Tuning an antibody against Helicobacter bilis virulence-associated protein D

The target, virulence-associated protein D or possibly one domain of it: MSLSRKAINFDLSTNELKKHFNNTAEAYSQIKDFMLENGFTHRQYSGYASKEVMDDFSIELLTKRLSRKFTWLSTCVQNFDVTDIGEQHDLTHLFTDRTLQKDKNLIKQELKQ

The starting antibody Fv: VH: QVQLQQSGAELARPGASVKLSCKASGYTSTDSTSNWVKQRTGQGLEWIGEISMSSGYTYYNEKFKGKATLTADKSSSTAYMQLSSLTSEDSAVYFCTRTDFSSYTSPDEFSYWGQGTLVTVSA VL: QAVVTQESALTTSPGETVTLTCRSSTGANIKGYDVNWVQEKPDHLFTGLIGGDSNRTPGVPARFSGSLIGDKAALTITGAQTEDEAIYFCALWGAFSSVFGGGTKLTVL

Structure prediction before any mutation:
């Protein structure tokens, strides 16, 4: 791992979560609140991306904080990984017909920079 | 016995810059974080920013972006903070701190404190 | 940026147990942070007491303990002593920033 933005993805065991939660969505909500508070944006499902660059030490400390703050995680986590990522570009606006040509020019300028 | 020795008091005019230093001794780890904290008379503590001694990467309180610049020399275990474009609002005592990693799973960010450096900006 | 609230002042007596509290007044989730407690004595003498919510810095007396209670952090001094008269700050250490509370002046009479 290096100095970069970080992406986190994880999987939890539903069977293990039911031992701690009547509504297992509560577990994901608690993790989401933690991640958003620590400068991550929510991706799809259990994916998160840091807004800022982090070194390896910082992401390890955050992960240990998560584990300590939610003691039920040790039995529920099936997979938890961190990936170094680059810049994120939002291209959603390219899916509207009326703006496609204008946005293509803007995208060329943004990617060039 | 981690000890932090800060540079001496600074007297400066508005618009000038000052560079404060903070040297650590007794430290056994190269992976540590240095922080800088401002205390004005009659006010609490304001966190200015942090710097990784190993990577040199910094995080700043938004209020101090453009005002403070943090640098580090890990070979001498010395952290630096430069304050630029000084105004009377910058008159304060400035502290450096270092992290204790004796409990790696629950490190203490503000374990060790320097003695403080008084910066006085006179109009 | 989170705003951290502490009692402005508390008074206790030698031998008594006193608890100082720390919370975010903007509703920030305290579980996202590691809570630190720092003591300030006269002439800007700062000493780290607690890190990681509850871990005493080496050399700190056992009468100091840290905990999380609901949405608050607490510093408890069990059997306060006259030398514990000081200002106590909590700090929330997050991934990209830290925030200090306003400090609690503890008087031991």

The site was largely helical. One side offered the target's Glu37 and Asn38 beside a basic cluster of Arg65, Arg68 and Lys69, and was met by the light chain (LC). The heavy chain (HC) reached Phe57, Lys64 and a loop carrying Val53 and Asp55. Antibody residues here carry HC or LC and are numbered sequentially along each chain; unprefixed residues belong to the target.

All structures and outcomes below were computed from models of the interface, not measured. Each round was compared with the baseline, the best design up to that point.

The first round paired HC Asp100 to Pro with LC Gly32 to Ala, and predicted binding was stronger. LC Gly32, in CDR-L1, had made backbone hydrogen bonds to Asn38 and Arg65. Alanine kept these and added packing against Phe34 and Glu37, suggesting room for a methyl group. HC position 100, in CDR-H3, had no steady target contact in either form, though proline may have stiffened the loop. Neither substitution could be credited alone, and both entered the baseline.

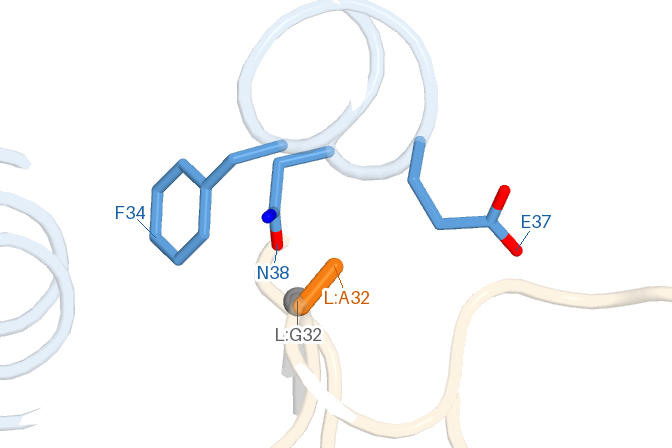
LC Gly32 to Ala beside Phe34, Glu37 and Asn38, with the old residue in gray, the new one in orange and the target's residues in blue. The close-ups each come from a single predicted structure, whose polar contacts are dashed; the discussion ignores those that don't recur across predictions.

Round two combined HC Phe101 to Ser with LC Asp34 to Tyr, and the result was expected to be a much weaker binder. HC Phe101 had rested against Phe57, Leu61 and Lys64, while LC Asp34 had formed salt bridges with Arg65 and Arg68. The variant could not be placed reliably, so its contacts were unknown. Losing an aromatic ring from a nonpolar patch and a negative charge from beside the arginines could each have hurt. Both substitutions were dropped.

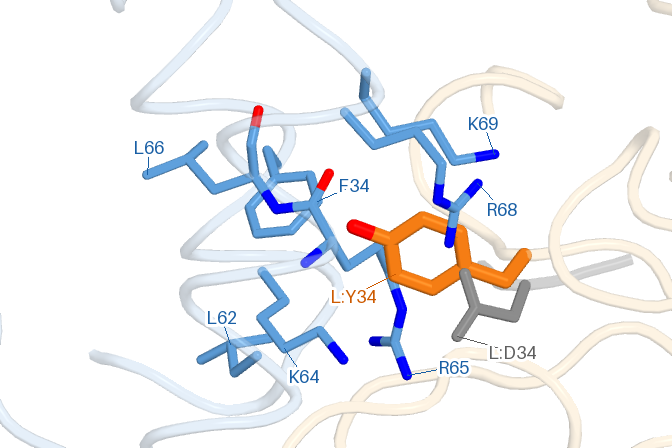
LC Asp34 to Tyr, laid onto the earlier pose, with target residues including Lys64, Arg65, Arg68 and Lys69.

In round three, HC Ser32 to Gly left predicted affinity about the same. This CDR-H1 serine had only grazed Phe57, and glycine made no steady contact. Elsewhere, LC Trp93 gained packing on Leu61 while HC Phe101 lost touch with Lys64. The serine apparently contributed little, and the baseline stayed as it was.

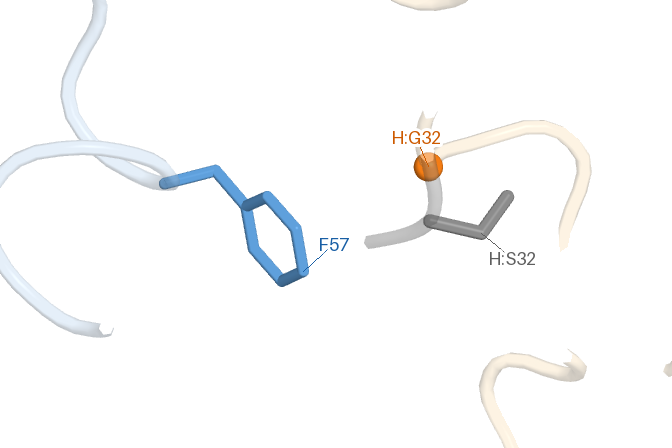
HC Ser32 to Gly, shown with the target's Phe57.

With HC Ser52 to Ile in round four, the modelled interaction got stronger. The CDR-H2 serine had hydrogen bonded to Asp55, whereas isoleucine packed against both Asp55 and Phe57. Nearby, HC Tyr57 gained a hydrogen bond to the backbone of Val53, and HC Tyr59 moved its own from that backbone to the backbone of Asp55. A branched hydrocarbon next to the phenyl ring of Phe57 seemed worth more than the polar contact it displaced. HC Ile52 was carried forward.

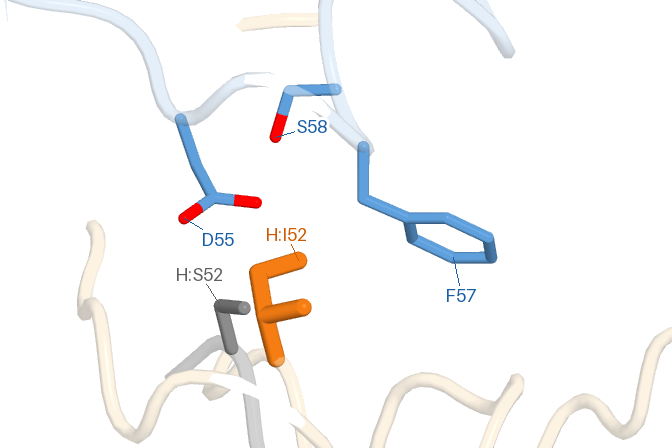
HC Ser52 to Ile, with Asp55, Phe57 and Ser58 of the target.

Round five tried HC Phe101 to Trp together with LC Tyr33 to Phe, a pairing predicted to be severely damaging. In the baseline, HC Phe101 lay against Phe57 and Leu61. LC Tyr33 packed on Glu37, hydrogen bonded to it and made a backbone hydrogen bond to Lys69. No trustworthy pose emerged for the variant. The larger indole may have crowded its patch, and phenylalanine lacked the hydroxyl to bond with Glu37, but the causes could not be separated. Neither was kept.

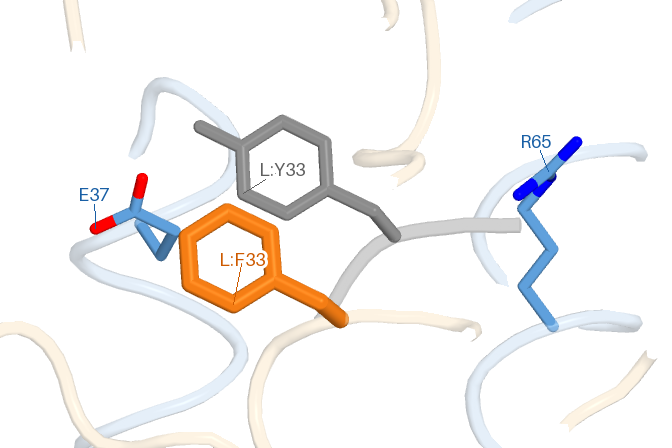
LC Tyr33 to Phe, shown with the target's Glu37 and Arg65.

Predicted affinity decreased sharply in round six, which joined HC Asp108 to Asn with LC Tyr33 to Phe. LC Phe33 retained the packing on Glu37 and the backbone bond to Lys69, but lost the hydrogen bond to Glu37. HC position 108 had no steady target contact before or after. The whole pose shifted: HC Glu50 gained a salt bridge with Arg65, while HC Asp31 and HC Thr33 left Phe57 and HC Ser55 lost its bond to Asp55. Either substitution might have prompted the movement, and the pair was discarded.

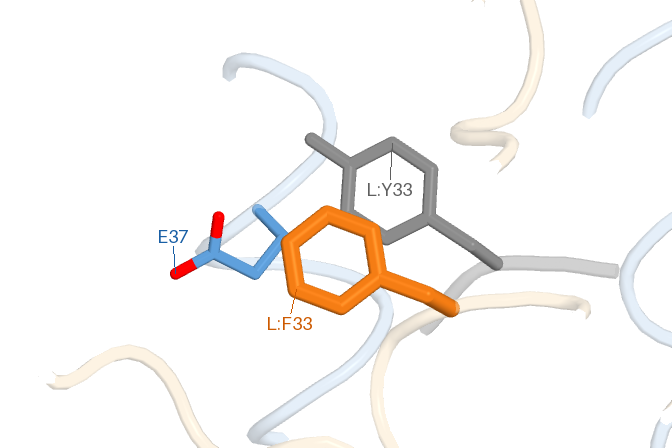
LC Tyr33 to Phe near Glu37, with the old binder laid onto the new pose.

Round seven, HC Thr99 to Ile, was predicted to be advantageous. Neither residue made steady contact with the target, so direct contacts did not explain the gain. Further along CDR-H3, HC Pro107 began to pack against Lys64, and the more hydrophobic side chain may have helped settle the loop. HC Ile99 joined the baseline.

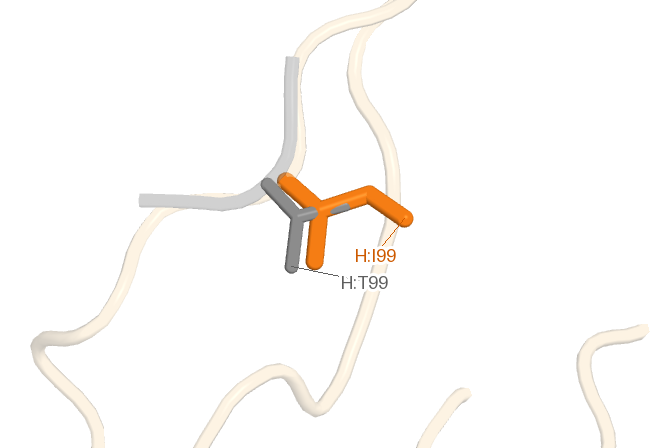
HC Thr99 to Ile, with no target residue close enough to be drawn.

For LC Tyr33 to Asn in round eight, predicted binding was far weaker. The tyrosine had supplied both packing and a hydrogen bond at Glu37, and with asparagine the complex could not be modelled with confidence. Asparagine can donate hydrogen bonds too, but it was probably too short to stand in for a hydroxyl at the tip of a ring. The tyrosine stayed.

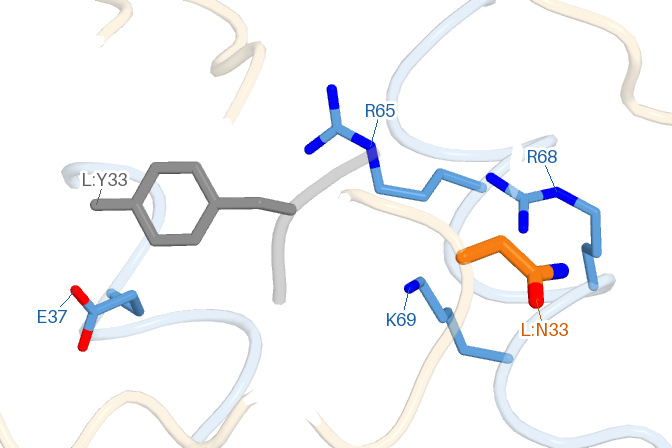
LC Tyr33 to Asn, laid onto the earlier pose, with Glu37, Arg65, Arg68 and Lys69.

HC Thr105 to Ser, in round nine, was predicted to be tolerated, with no real change. This CDR-H3 position lacked steady target contact either way, so removing a methyl group presumably disturbed little. The baseline was retained.

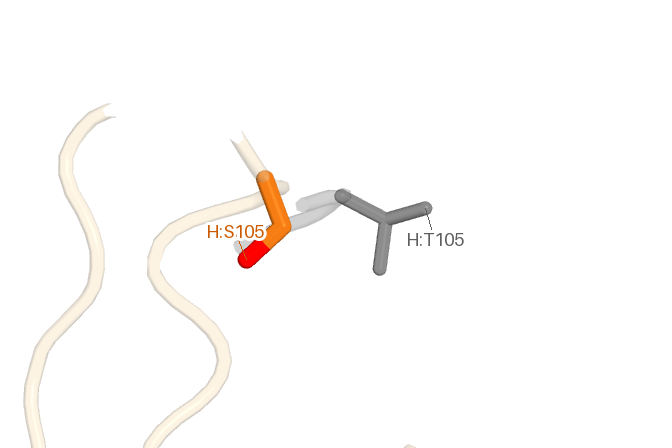
HC Thr105 to Ser, with the old binder laid onto the new pose and no target residue near enough to draw.

Round ten made LC Tyr33 to Phe alone, and the modelled interaction got weaker. The backbone bond to Lys69 survived, but both the hydrogen bond and the packing at Glu37 disappeared, and LC Lys31 lost its backbone bond to Lys69. Since the side chains differ only by a hydroxyl, that group probably helped tether the loop to Glu37. The setback was milder than with asparagine, hinting that the ring had value too. The substitution was not adopted.

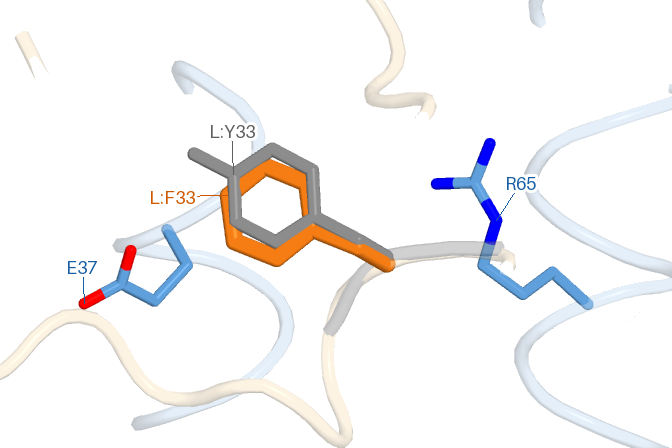
LC Tyr33 to Phe, with Glu37 and Arg65 of the target.

Round eleven put HC Tyr57 to Thr alongside LC Tyr33 to Phe, and this design was expected to be a weaker binder. HC Tyr57 had spread across Leu3, Val53 and Asp55 and bonded to the backbone of Val53. The shorter threonine reached only Asp55, through packing and a hydrogen bond. LC Phe33 again lost Glu37. Because that substitution had been unfavorable by itself, the threonine's share was unclear, and both were set aside.

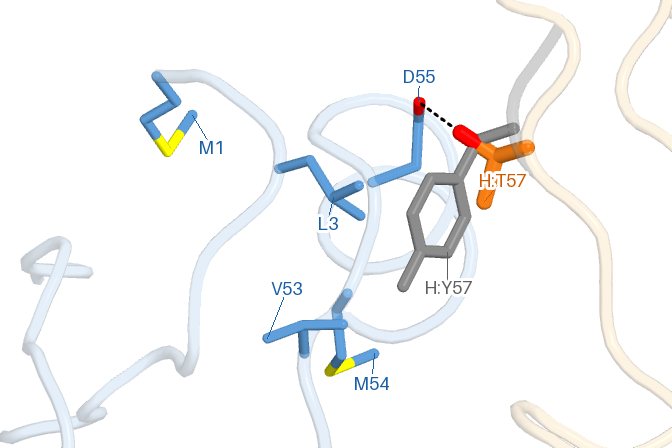
HC Tyr57 to Thr, with target residues including Leu3, Val53 and Asp55.

LC Asp34 to Gly in round twelve brought a large decrease in predicted affinity. The aspartate's salt bridges with Arg65 and Arg68 gave way to glancing contact, and LC Lys31 and LC Ala32 lost backbone bonds to Lys69 and Arg65, respectively. A new salt bridge from HC Glu109 to Arg65 did not make up for this. Together with round two, the result suggested that the arginines needed a carboxylate at this spot, and LC Asp34 remained.

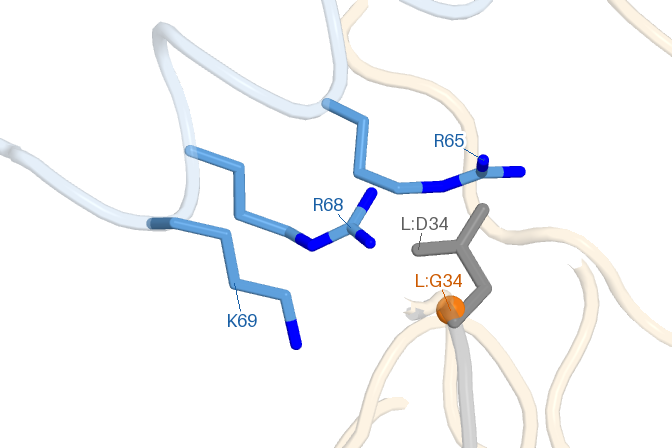
LC Asp34 to Gly, shown with Arg65, Arg68 and Lys69.

In round thirteen, LC Ile30 to Thr was predicted to be highly damaging. The isoleucine had merely brushed Lys69, and threonine actually gained a backbone hydrogen bond to it. However, backbone bonds were lost from LC Asn29 to Glu37, LC Lys31 to Lys69 and LC Ala32 to Arg65. The isoleucine's hydrophobic bulk probably supported the shape of CDR-L1, allowing its neighbors to engage the target. The baseline did not change.

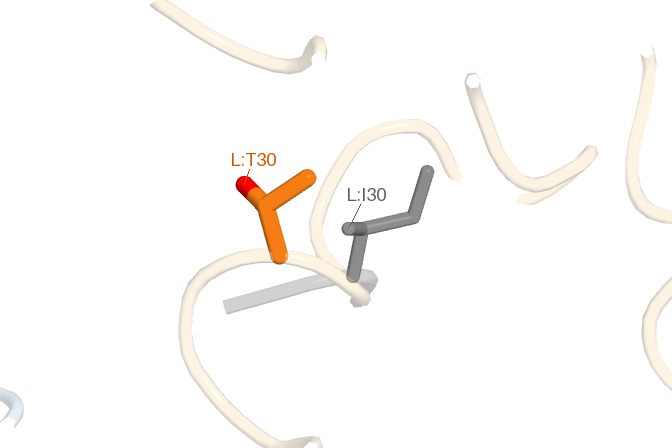
LC Ile30 to Thr, with no target residue close enough to be drawn.

Round fourteen coupled HC Tyr57 to Thr with LC Ser98 to Leu, and predicted binding was weaker. HC Thr57 offered only a hydrogen bond to Asp55, giving up the tyrosine's hold on Leu3 and Val53. LC position 98 made no steady contact in either form. CDR-H3 also traded contacts, with HC Tyr104 and HC Asp108 meeting Lys64 in place of HC Phe101 and HC Pro107. The lost tyrosine was a plausible cause, though never tested alone, and neither substitution was kept.

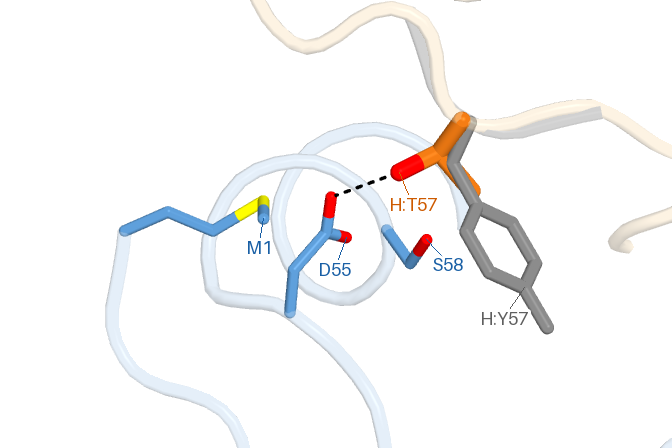
HC Tyr57 to Thr near Met1, Asp55 and Ser58, with the old binder laid onto the new pose.

With LC Ala95 to Pro in round fifteen, the modelled interaction got much weaker. This CDR-L3 alanine had packed against Asn38 and made a backbone hydrogen bond to it; proline kept only the packing. Proline has no backbone NH and restricts loop geometry, either of which could explain the missing bond. HC Tyr57 also lost its bond to Val53, and HC Pro107 left Lys64. The alanine was retained.

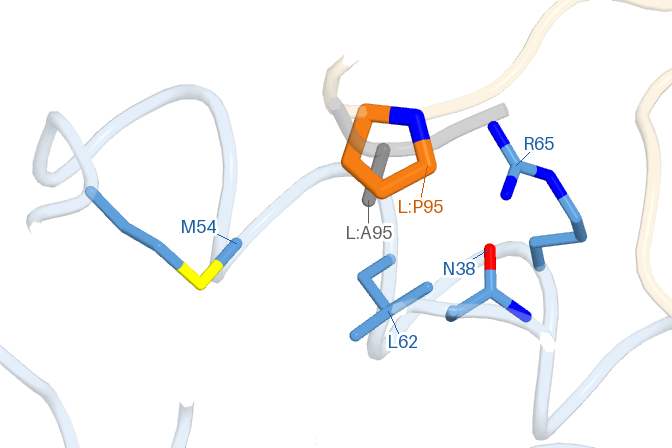
LC Ala95 to Pro, with Asn38, Met54, Leu62 and Arg65 of the target.

The best design overall was the baseline from round seven, carrying HC Ile52, HC Ile99, HC Pro100 and LC Ala32. It had a confidently modelled interface and was expected to be a much stronger binder than the starting antibody.

Its sequence: VH: QVQLQQSGAELARPGASVKLSCKASGYTSTDSTSNWVKQRTGQGLEWIGEIIMSSGYTYYNEKFKGKATLTADKSSSTAYMQLSSLTSEDSAVYFCTRIPFSSYTSPDEFSYWGQGTLVTVSA VL: QAVVTQESALTTSPGETVTLTCRSSTGANIKAYDVNWVQEKPDHLFTGLIGGDSNRTPGVPARFSGSLIGDKAALTITGAQTEDEAIYFCALWGAFSSVFGGGTKLTVL

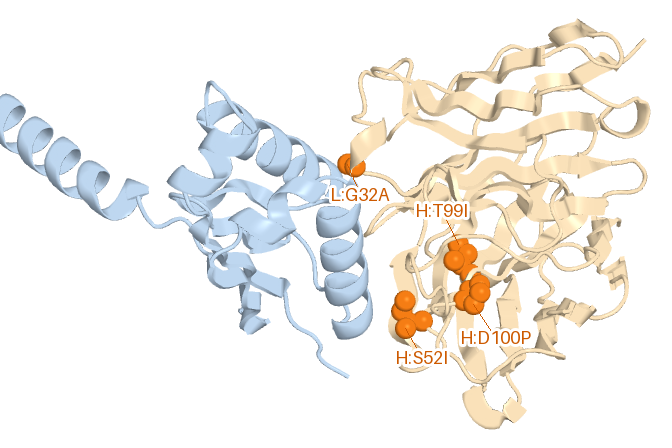
The final complex, with the target in pale blue, the binder in pale orange and the side chains that differ from the start as orange spheres.

For this target, the predictions favored an intact CDR-L1: hydrophobic LC Ile30 apparently supporting the loop, small LC Ala32 against Phe34 and Glu37, LC Tyr33 offering its ring and hydroxyl to Glu37, and acidic LC Asp34 facing Arg65 and Arg68. LC Asp53, never varied, added salt bridges to Arg68 and Lys69, while LC Ala95 bonded to Asn38 through its backbone. On the other side, the models favored nonpolar packing on Phe57 from HC Ile52, with HC Ile99 helping indirectly. Aromatic HC Phe101 and HC Tyr57 looked worth keeping, although both were changed only in pairs. The things to avoid, by these predictions, were removing the charge at LC position 34, the hydroxyl at LC position 33 or the hydrophobic bulk at LC position 30, and placing proline at LC position 95.